# Side-chain substitutions in a nanobody designed against RimM

The starting design is a 117-residue nanobody for which no binding pose can be assigned with confidence. Its target is the gammaproteobacterial ribosome maturation factor RimM. All structures and binding effects described here are inferred by computation, not observed.

Target sequence: MPVAERWVVLGRVTGAYGVRGWVKVRSYTQPADNILRYTPWWIAQQGGQKEYPVVSGRVQGGFVVAQLAGLDVREAAMALAGSAISAPRSLLPPLPAGEYYWSDLIGLKVVNQEGVDFGTVTRLFETGANDVLVVDDGETERFIPYVFGMYVSAVDLEAGLMRVDWDADF

Starting nanobody: EVQLVESGGGLVQPGGSLRLSCVGSGRTEEIVLMGWYRQAPGQEPEFLARIFISGIIDYADSVKGRFTISRDLAKSTVYLQMDYLKPEDTAVYYCNAYLKDGMDEAWGQGTQVTVSS

The predicted pose of the binder on its target:
């Protein structure tokens, strides 16, 4: 069975930077400027996504600024404000074993070591330590630190499954 | 809203012990994890320990074996027992909490710990 192309949301355009069509972005990559390495970006617009090669960029005052090909006036940059920035998963570099993009983890079914179904990963949030999975079975949310080899024992993206070492009574 | 108030800091000799407390008030039933961080002047904040509503406890490697986090759920209070203190442990210690949706975060005002001979 061929695997459907997956899209990864890398960030979001927050506005224009300057008058020459640069954009401000909120990056979801770590470090934040890694988003600049993933070219081209696909940016949601009326009528679908449009491809924008990344020409240049840098970190500026706590956010990323980028120059996109074909975007050379402020009004055009402002029109993209609020839009998601995506790339096909196949164009992103591989991650070390046990590391995954958040978009890879969202939607996975979570089961514990005893086979108890905890529902699905609905979101993650950052802390000063590890990211925390929010796992929801429709009744209860569970908050499980993403620590591969400790609390997360397996991730199988093809099966859509994550196994955790987490007591159902927690 | 959740408000957090730390206490128990002070001056202690190397090798000594301190016990910090963090008392929560407000919507404390919404808390899903509480933890301790510290920050020395000119340094980035450092994670120390946390306890989830489930009872699972994580420690930073730098303090494992010397620091112990515990809680009293009836009092909405989290403690940090700090043993074998070193001058390098000198910092302002902060309690924090994450609320149910994981997007709300509360921090205390901090309590100073000074370890010197």
């Amino acid at each position: 069975m061929p695997v459907a192309e997956r899209w990864v949301v890398l960030g979001r355009v927050t506005g224009a930077y300057g008058v020459r069509g640069w954009v401000k972005v909120r990056s979801y990559t770590q470090p934040a400027d890694n988003i600049l390495r993933y070219t081209p970006w696909w940016i949601a617009q009326q009528g679908g996504q449009k491809e924008y090669p990344v020409v240049s960029g840098r970190v500026q005052g706590g956010f990323v600024v980028a120059q996109l090909a074909g975007l050379d006036v402020r009004e055009a940059a402002m029109a993209l404000a609020g839009s998601a920035i995506s790339a096909p998963r196949s164009l992103l570099p591989p991650l070390p074993a046990g590391e995954y993009y958040w978009s890879d983890l969202i939607g996975l079914k979570v089961v514990n070591q005893e086979g108890v179904d905890f529902g699905t990963v609905t979101r993650l949030f950052e802390t000063g330590a590890n990211d925390v999975l929010v796992v929801d079975d429709g009744e209860t949310e569970r908050f499980i630190p993403y620590v591969f080899g400790m609390y997360v024992s397996a991730v199988d993206l093809e099966a859509g499954l994550m196994r955790v070492d987490w007591d159902a009574d927690f | 809203e959740v408000q957090l108030v730390e206490s128990g800091g002070g001056l202690v000799q190397p090798g000594g012990s301190l016990r910090l407390s963090c008392v929560g008030s407000g919507r404390t039933e919404e808390i899903v994890l509480m933890g301790w961080y510290r920050q020395a002047p000119g340094q980035e904040p450092e994670f120390l320990a946390r306890i989830f509503i489930s009872g699972i406890i994580d420690y930073a490697d730098s303090v494992k074996g010397r620091f112990t986090i515990s809680r009293d759920l009836a009092k909405s209070t989290v403690y940090l027992q700090m043993d074998y203190l070193k001058p390098e442990d000198t910092a302002v210690y902060y309690c924090n909490a994450y609320l149910k949706d994981g997007m709300d975060e509360a921090w205390g005002q901090g309590t100073q710990v000074t370890v010197s001979s």

Numbering is sequential along each chain, without an antibody scheme. Each candidate is made from, and compared with, the best design so far, called the parent sequence.

## 1. Val32Ile

Binder Val32, in CDR1, has no assignable contacts. With Val32Ile, the nanobody is expected to bind about as well as before. The pose remains uncertain, and valine stays.

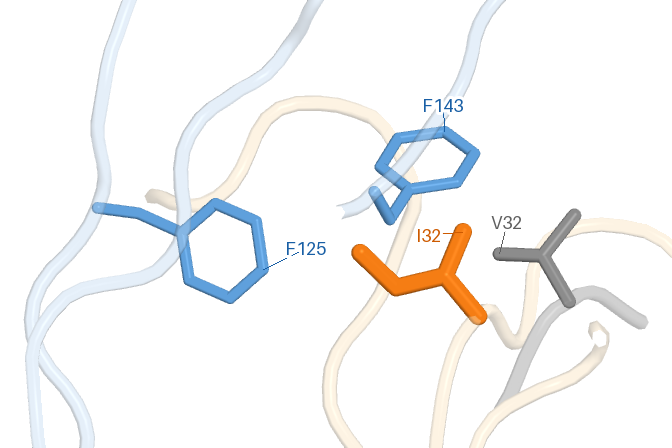
Val32Ile near target Phe125 and Phe143, with the old side chain gray, the new one orange and target residues blue. The close-ups each come from a single predicted structure, whose polar contacts are dashed; the discussion ignores those that don't recur across predictions.

## 2. Tyr98Leu

Tyr98Leu removes an aromatic ring from CDR3, where the binder's contacts are undefined. The candidate is expected to be a weaker binder. It also lacks a reliable pose, so contacts cannot explain the difference.

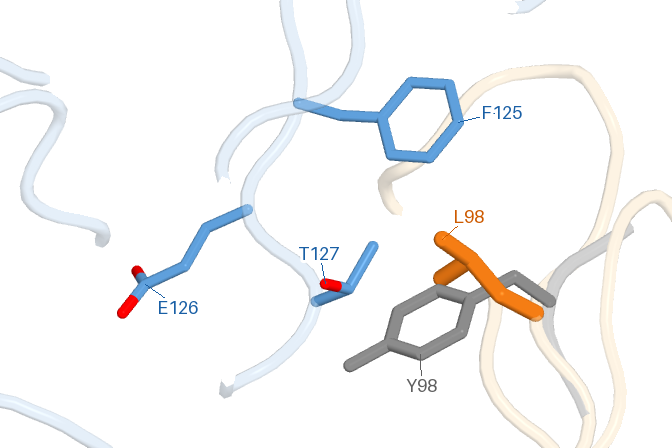
Tyr98Leu near target Phe125, Glu126 and Thr127, with the old binder laid onto the new pose.

## 3. Tyr98Asp

Tyr98Asp puts a short, charged side chain at the same position. A weaker binder is again expected, still without a dependable pose. Neither replacement matches tyrosine, suggesting that its broad ring is useful, and Tyr98 is retained.

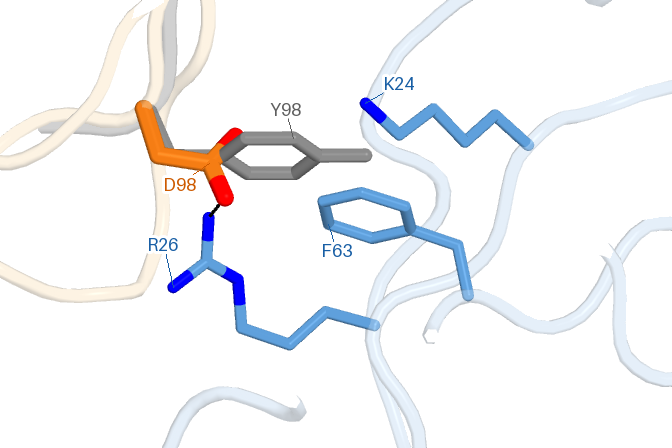
Tyr98Asp near target Lys24, Arg26 and Phe63, with the old binder laid onto the new pose.

## 4. Asp58Glu

Binder Asp58, in CDR2, has no established partner, and Asp58Glu lengthens it by one methylene. This candidate is expected to be a stronger binder and becomes the parent sequence. A pose now emerges, with Glu58 against target Pro145. The longer aliphatic stem may reach the proline while leaving the carboxylate exposed to water.

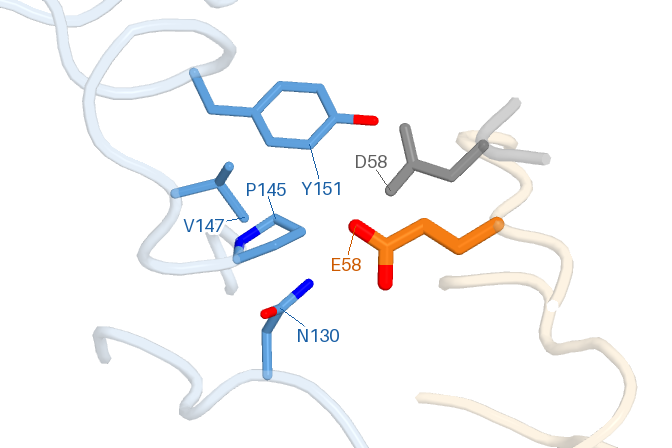
Asp58Glu near target Asn130, Pro145, Val147 and Tyr151.

## 5. Met103Leu

Met103Leu alters a CDR3 residue that only grazes target Arg12. Expected binding is essentially unchanged. Leucine makes no persistent target contact, so the position appears peripheral, and methionine stays.

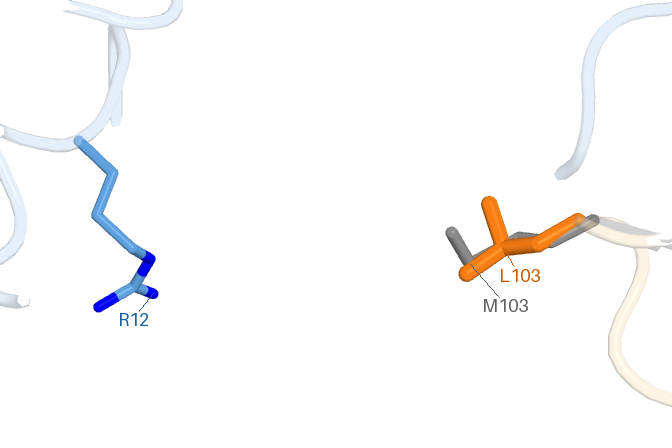
Met103Leu near target Arg12.

## 6. Lys100Arg

Lys100Arg keeps the positive charge of a CDR3 residue whose backbone hydrogen-bonds to target Arg123. The result is expected to be a stronger binder and is carried forward. Arg100 preserves that bond and adds a salt bridge to target Glu141, while binder Phe52 gains contact with target Phe143. The long, flat guanidinium probably meets the carboxylate more readily than lysine's amine does.

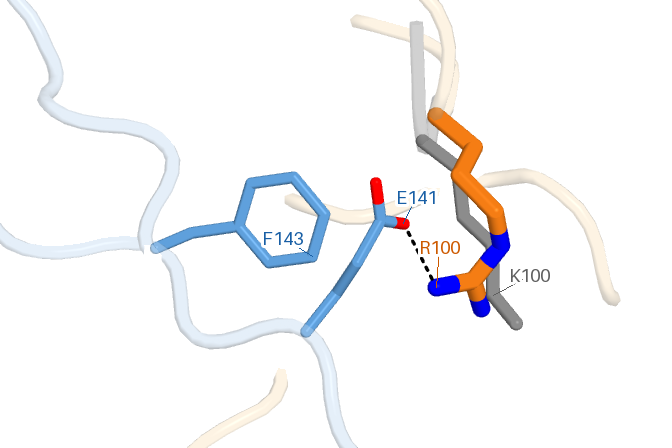
Lys100Arg near target Glu141 and Phe143.

## 7. Arg50Lys

Binder Arg50, in CDR2, hydrogen-bonds to target Thr127 and the backbone of Asn130. Arg50Lys is expected to yield a far weaker binder and is discarded. The pose becomes uncertain. Charge alone seems insufficient here, as lysine lacks the spread of donors with which arginine spans this target loop.

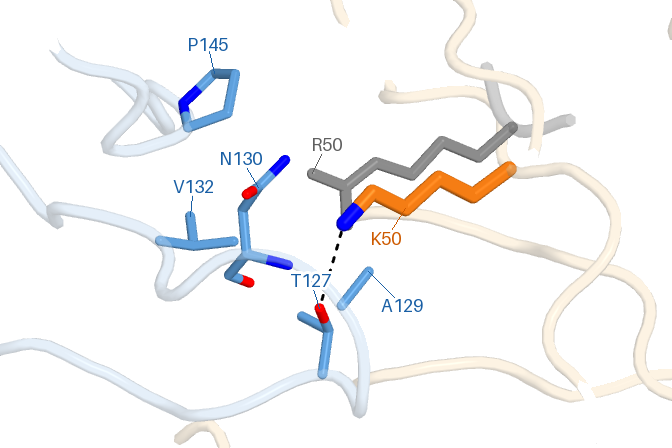
Arg50Lys near target Thr127, Ala129, Asn130, Val132 and Pro145.

## 8. Val32Ile

Val32Ile is tested in the current parent sequence, where binder Val32 rests on target Phe143. The candidate is expected to be a comparable binder. Isoleucine also reaches target Phe125, but the added contact brings no evident benefit, and valine remains.

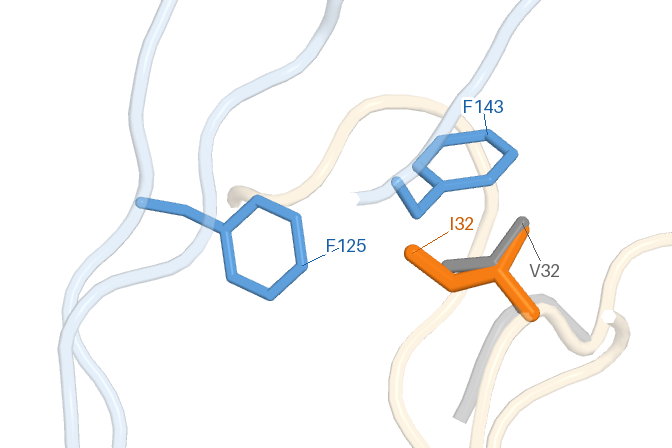
Val32Ile near target Phe125 and Phe143.

## 9. Leu33Val

Leu33Val shortens a CDR1 side chain that lies against target Phe125. The expectation is a weaker binder, so leucine is kept. Valine has no sustained contact with the target and is probably too short to reach the ring.

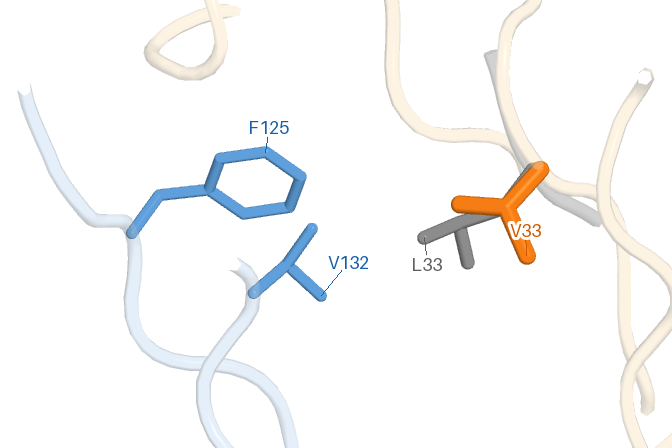
Leu33Val near target Phe125 and Val132.

## 10. Glu58Ile

Binder Glu58 sits on target Pro145, and Glu58Ile makes it wholly nonpolar. This candidate is expected to be a weaker binder and is set aside.

Isoleucine touches target Pro145 and Tyr151, but contacts change elsewhere. Binder Tyr37 stops packing on target Gly128 and moves its hydrogen bond from that residue's backbone to that of Thr127. Binder Arg50 gains packing on Thr127 but loses its bond to the Asn130 backbone. This looser hold on the target loop may outweigh the extra hydrophobic contact.

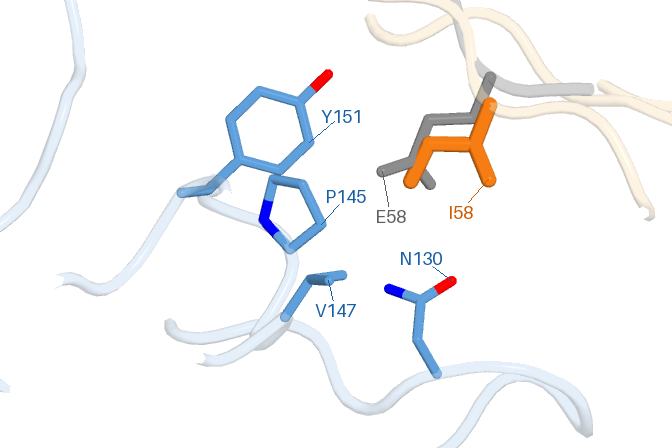
Glu58Ile near target Asn130, Pro145, Val147 and Tyr151.

## 11. Arg100Glu

Arg100Glu reverses the charge of the binder residue that pairs with target Glu141 and bonds through its backbone to Arg123. A much weaker binder is expected, and arginine stays. No reliable pose remains, plausibly because an acid now faces an acid.

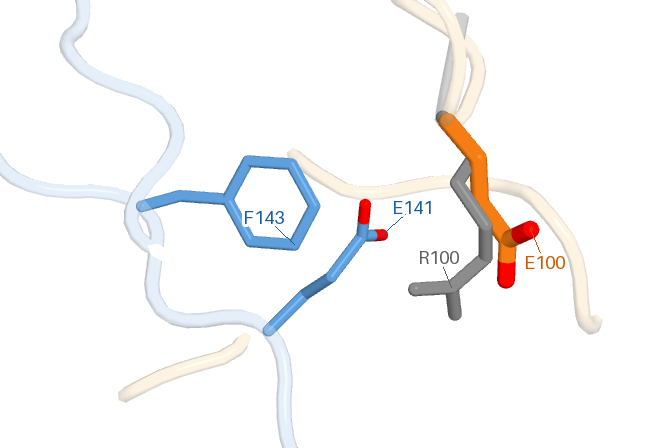
Arg100Glu near target Glu141 and Phe143.

## 12. Ser54Val

Binder Ser54, in CDR2, lies against target Phe170. With Ser54Val, the nanobody is expected to be a weaker binder, so serine is retained. Valine still touches Phe170, but binder Phe52 loses contact with target Phe143. The added bulk may nudge CDR2 out of position.

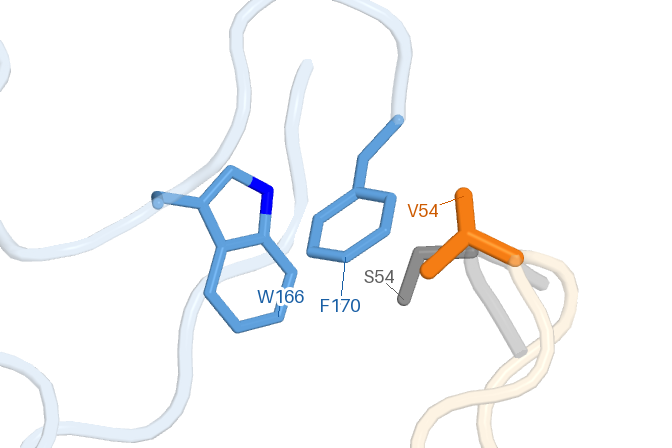
Ser54Val near target Trp166 and Phe170.

## 13. Gly102Phe

Gly102Phe adds a large ring to a CDR3 position that just brushes target Arg123 and Phe125. The candidate is expected to be a far weaker binder and is dropped. Its pose is unresolved. There may be no room for the ring, or the loop may need a backbone shape that glycine adopts more easily.

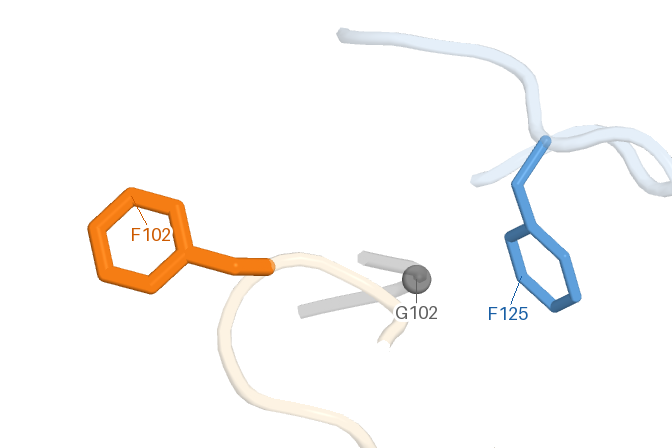
Gly102Phe near target Phe125, with the variant laid onto the earlier design's pose.

## 14. Ser54Asn

Ser54Asn places an amide where the binder's serine meets target Phe170. Binding is expected to be much weaker, and the parent sequence stands. The nanobody can no longer be placed reliably. Since polar and nonpolar replacements both fall short, serine's small size is probably what suits this position.

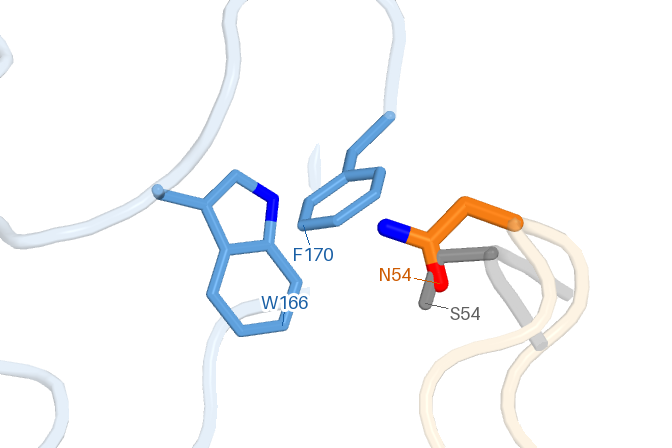
Ser54Asn near target Trp166 and Phe170.

## 15. Ile56Trp

Binder Ile56, in CDR2, contacts an aromatic cluster formed by target Tyr151, Trp166 and Phe170. Ile56Trp is expected to give a far stronger binder, which becomes the parent sequence. Tryptophan keeps the same partners, while binder Ile53 now meets target Phe143 and binder Glu58 meets Tyr151. The broad indole likely covers the cluster more fully and helps seat the rest of CDR2.

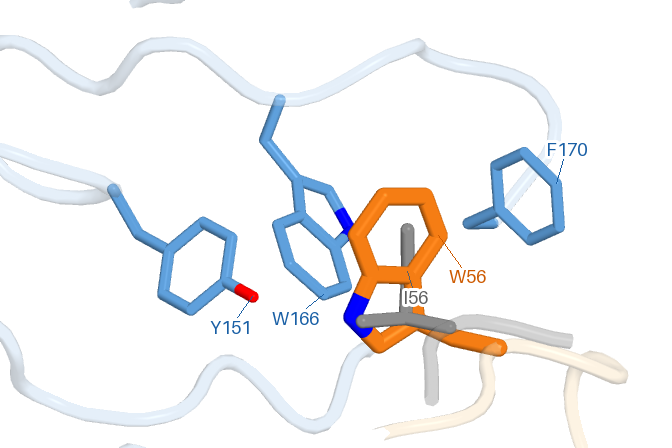
Ile56Trp near target Tyr151, Trp166 and Phe170.

## 16. Val32Ile

Val32Ile is now made alongside Trp56, with binder Val32 still against target Phe143. An equally strong binder is expected, more or less. Isoleucine again adds contact with target Phe125 without a clear advantage, so valine is kept.

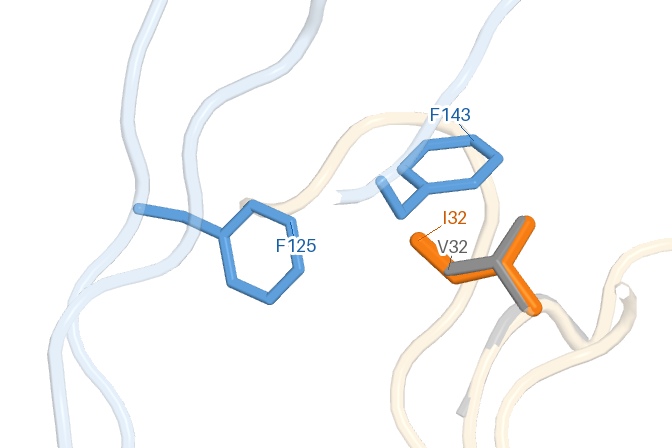
Val32Ile near target Phe125 and Phe143.

## 17. Asp101Tyr

Asp101Tyr replaces a CDR3 acid that makes only glancing contact with target Arg123. The candidate is expected to be a much weaker binder and is not adopted. Tyrosine finds no lasting partner, and the pose shifts. So slight a lost contact hardly explains this; aspartate may help shape the loop or complement the nearby positive charge.

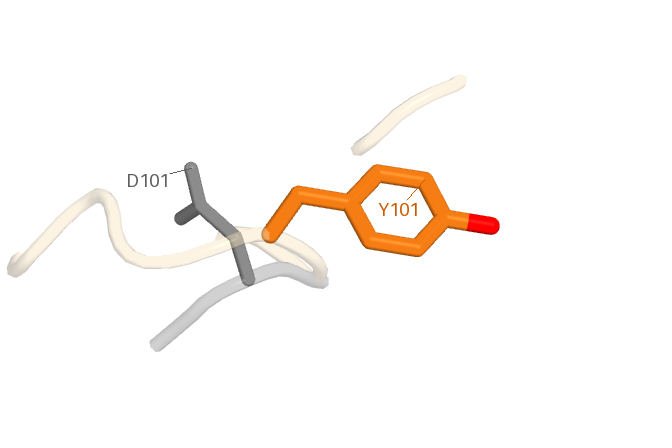
Asp101Tyr, with the old binder laid onto the new pose and no target residue close enough to draw.

## The final design

The best design comes from candidate 15 and carries Asp58Glu, Lys100Arg and Ile56Trp. It is expected to be a far stronger binder than the starting nanobody, although its modelled interface is only moderately certain.

Final nanobody: EVQLVESGGGLVQPGGSLRLSCVGSGRTEEIVLMGWYRQAPGQEPEFLARIFISGWIEYADSVKGRFTISRDLAKSTVYLQMDYLKPEDTAVYYCNAYLRDGMDEAWGQGTQVTVSS

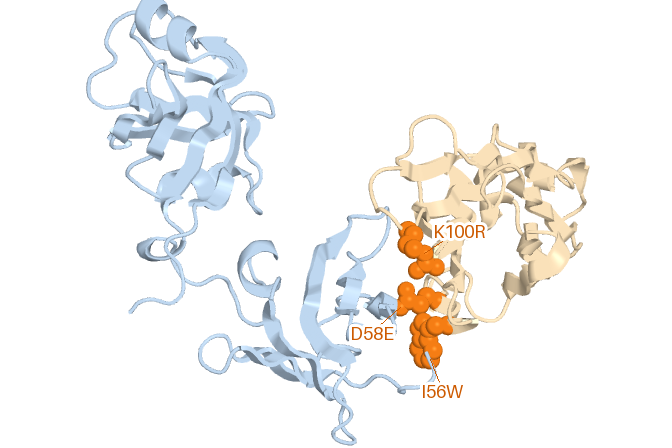
The final complex, with the target pale blue, the binder pale orange and side chains that differ from the start as orange spheres.

## What the target wants from a binder

The predictions favor broad hydrophobic coverage of the target's aromatic residues. A large aromatic at binder position 56 suits the Tyr151, Trp166 and Phe170 cluster, with a small serine at 54 beside it. Binder Leu33 and Tyr98 cover target Phe125, and either valine or isoleucine at 32 meets Phe143. Binder Phe52 spans target Val132, Phe143 and Pro145, while binder Ile53 touches Phe143 and Phe47 touches Ala129, although these positions were not varied.

Among polar contacts, the predictions favor arginine at binder position 100, paired with target Glu141, and at 50, hydrogen-bonded to Thr127. Framework Tyr37, also not varied, bonds to the backbone of target Gly128. Glutamate suits binder position 58, where it lies on target Pro145 and Tyr151 and hydrogen-bonds to the latter.

The predictions disfavor lysine in place of either arginine, an acid at 100, aspartate or isoleucine at 58, smaller side chains at 33 or 98, and larger ones at 54. Bulky rings are also best avoided at 101 and 102, even though the original residues there scarcely meet the target.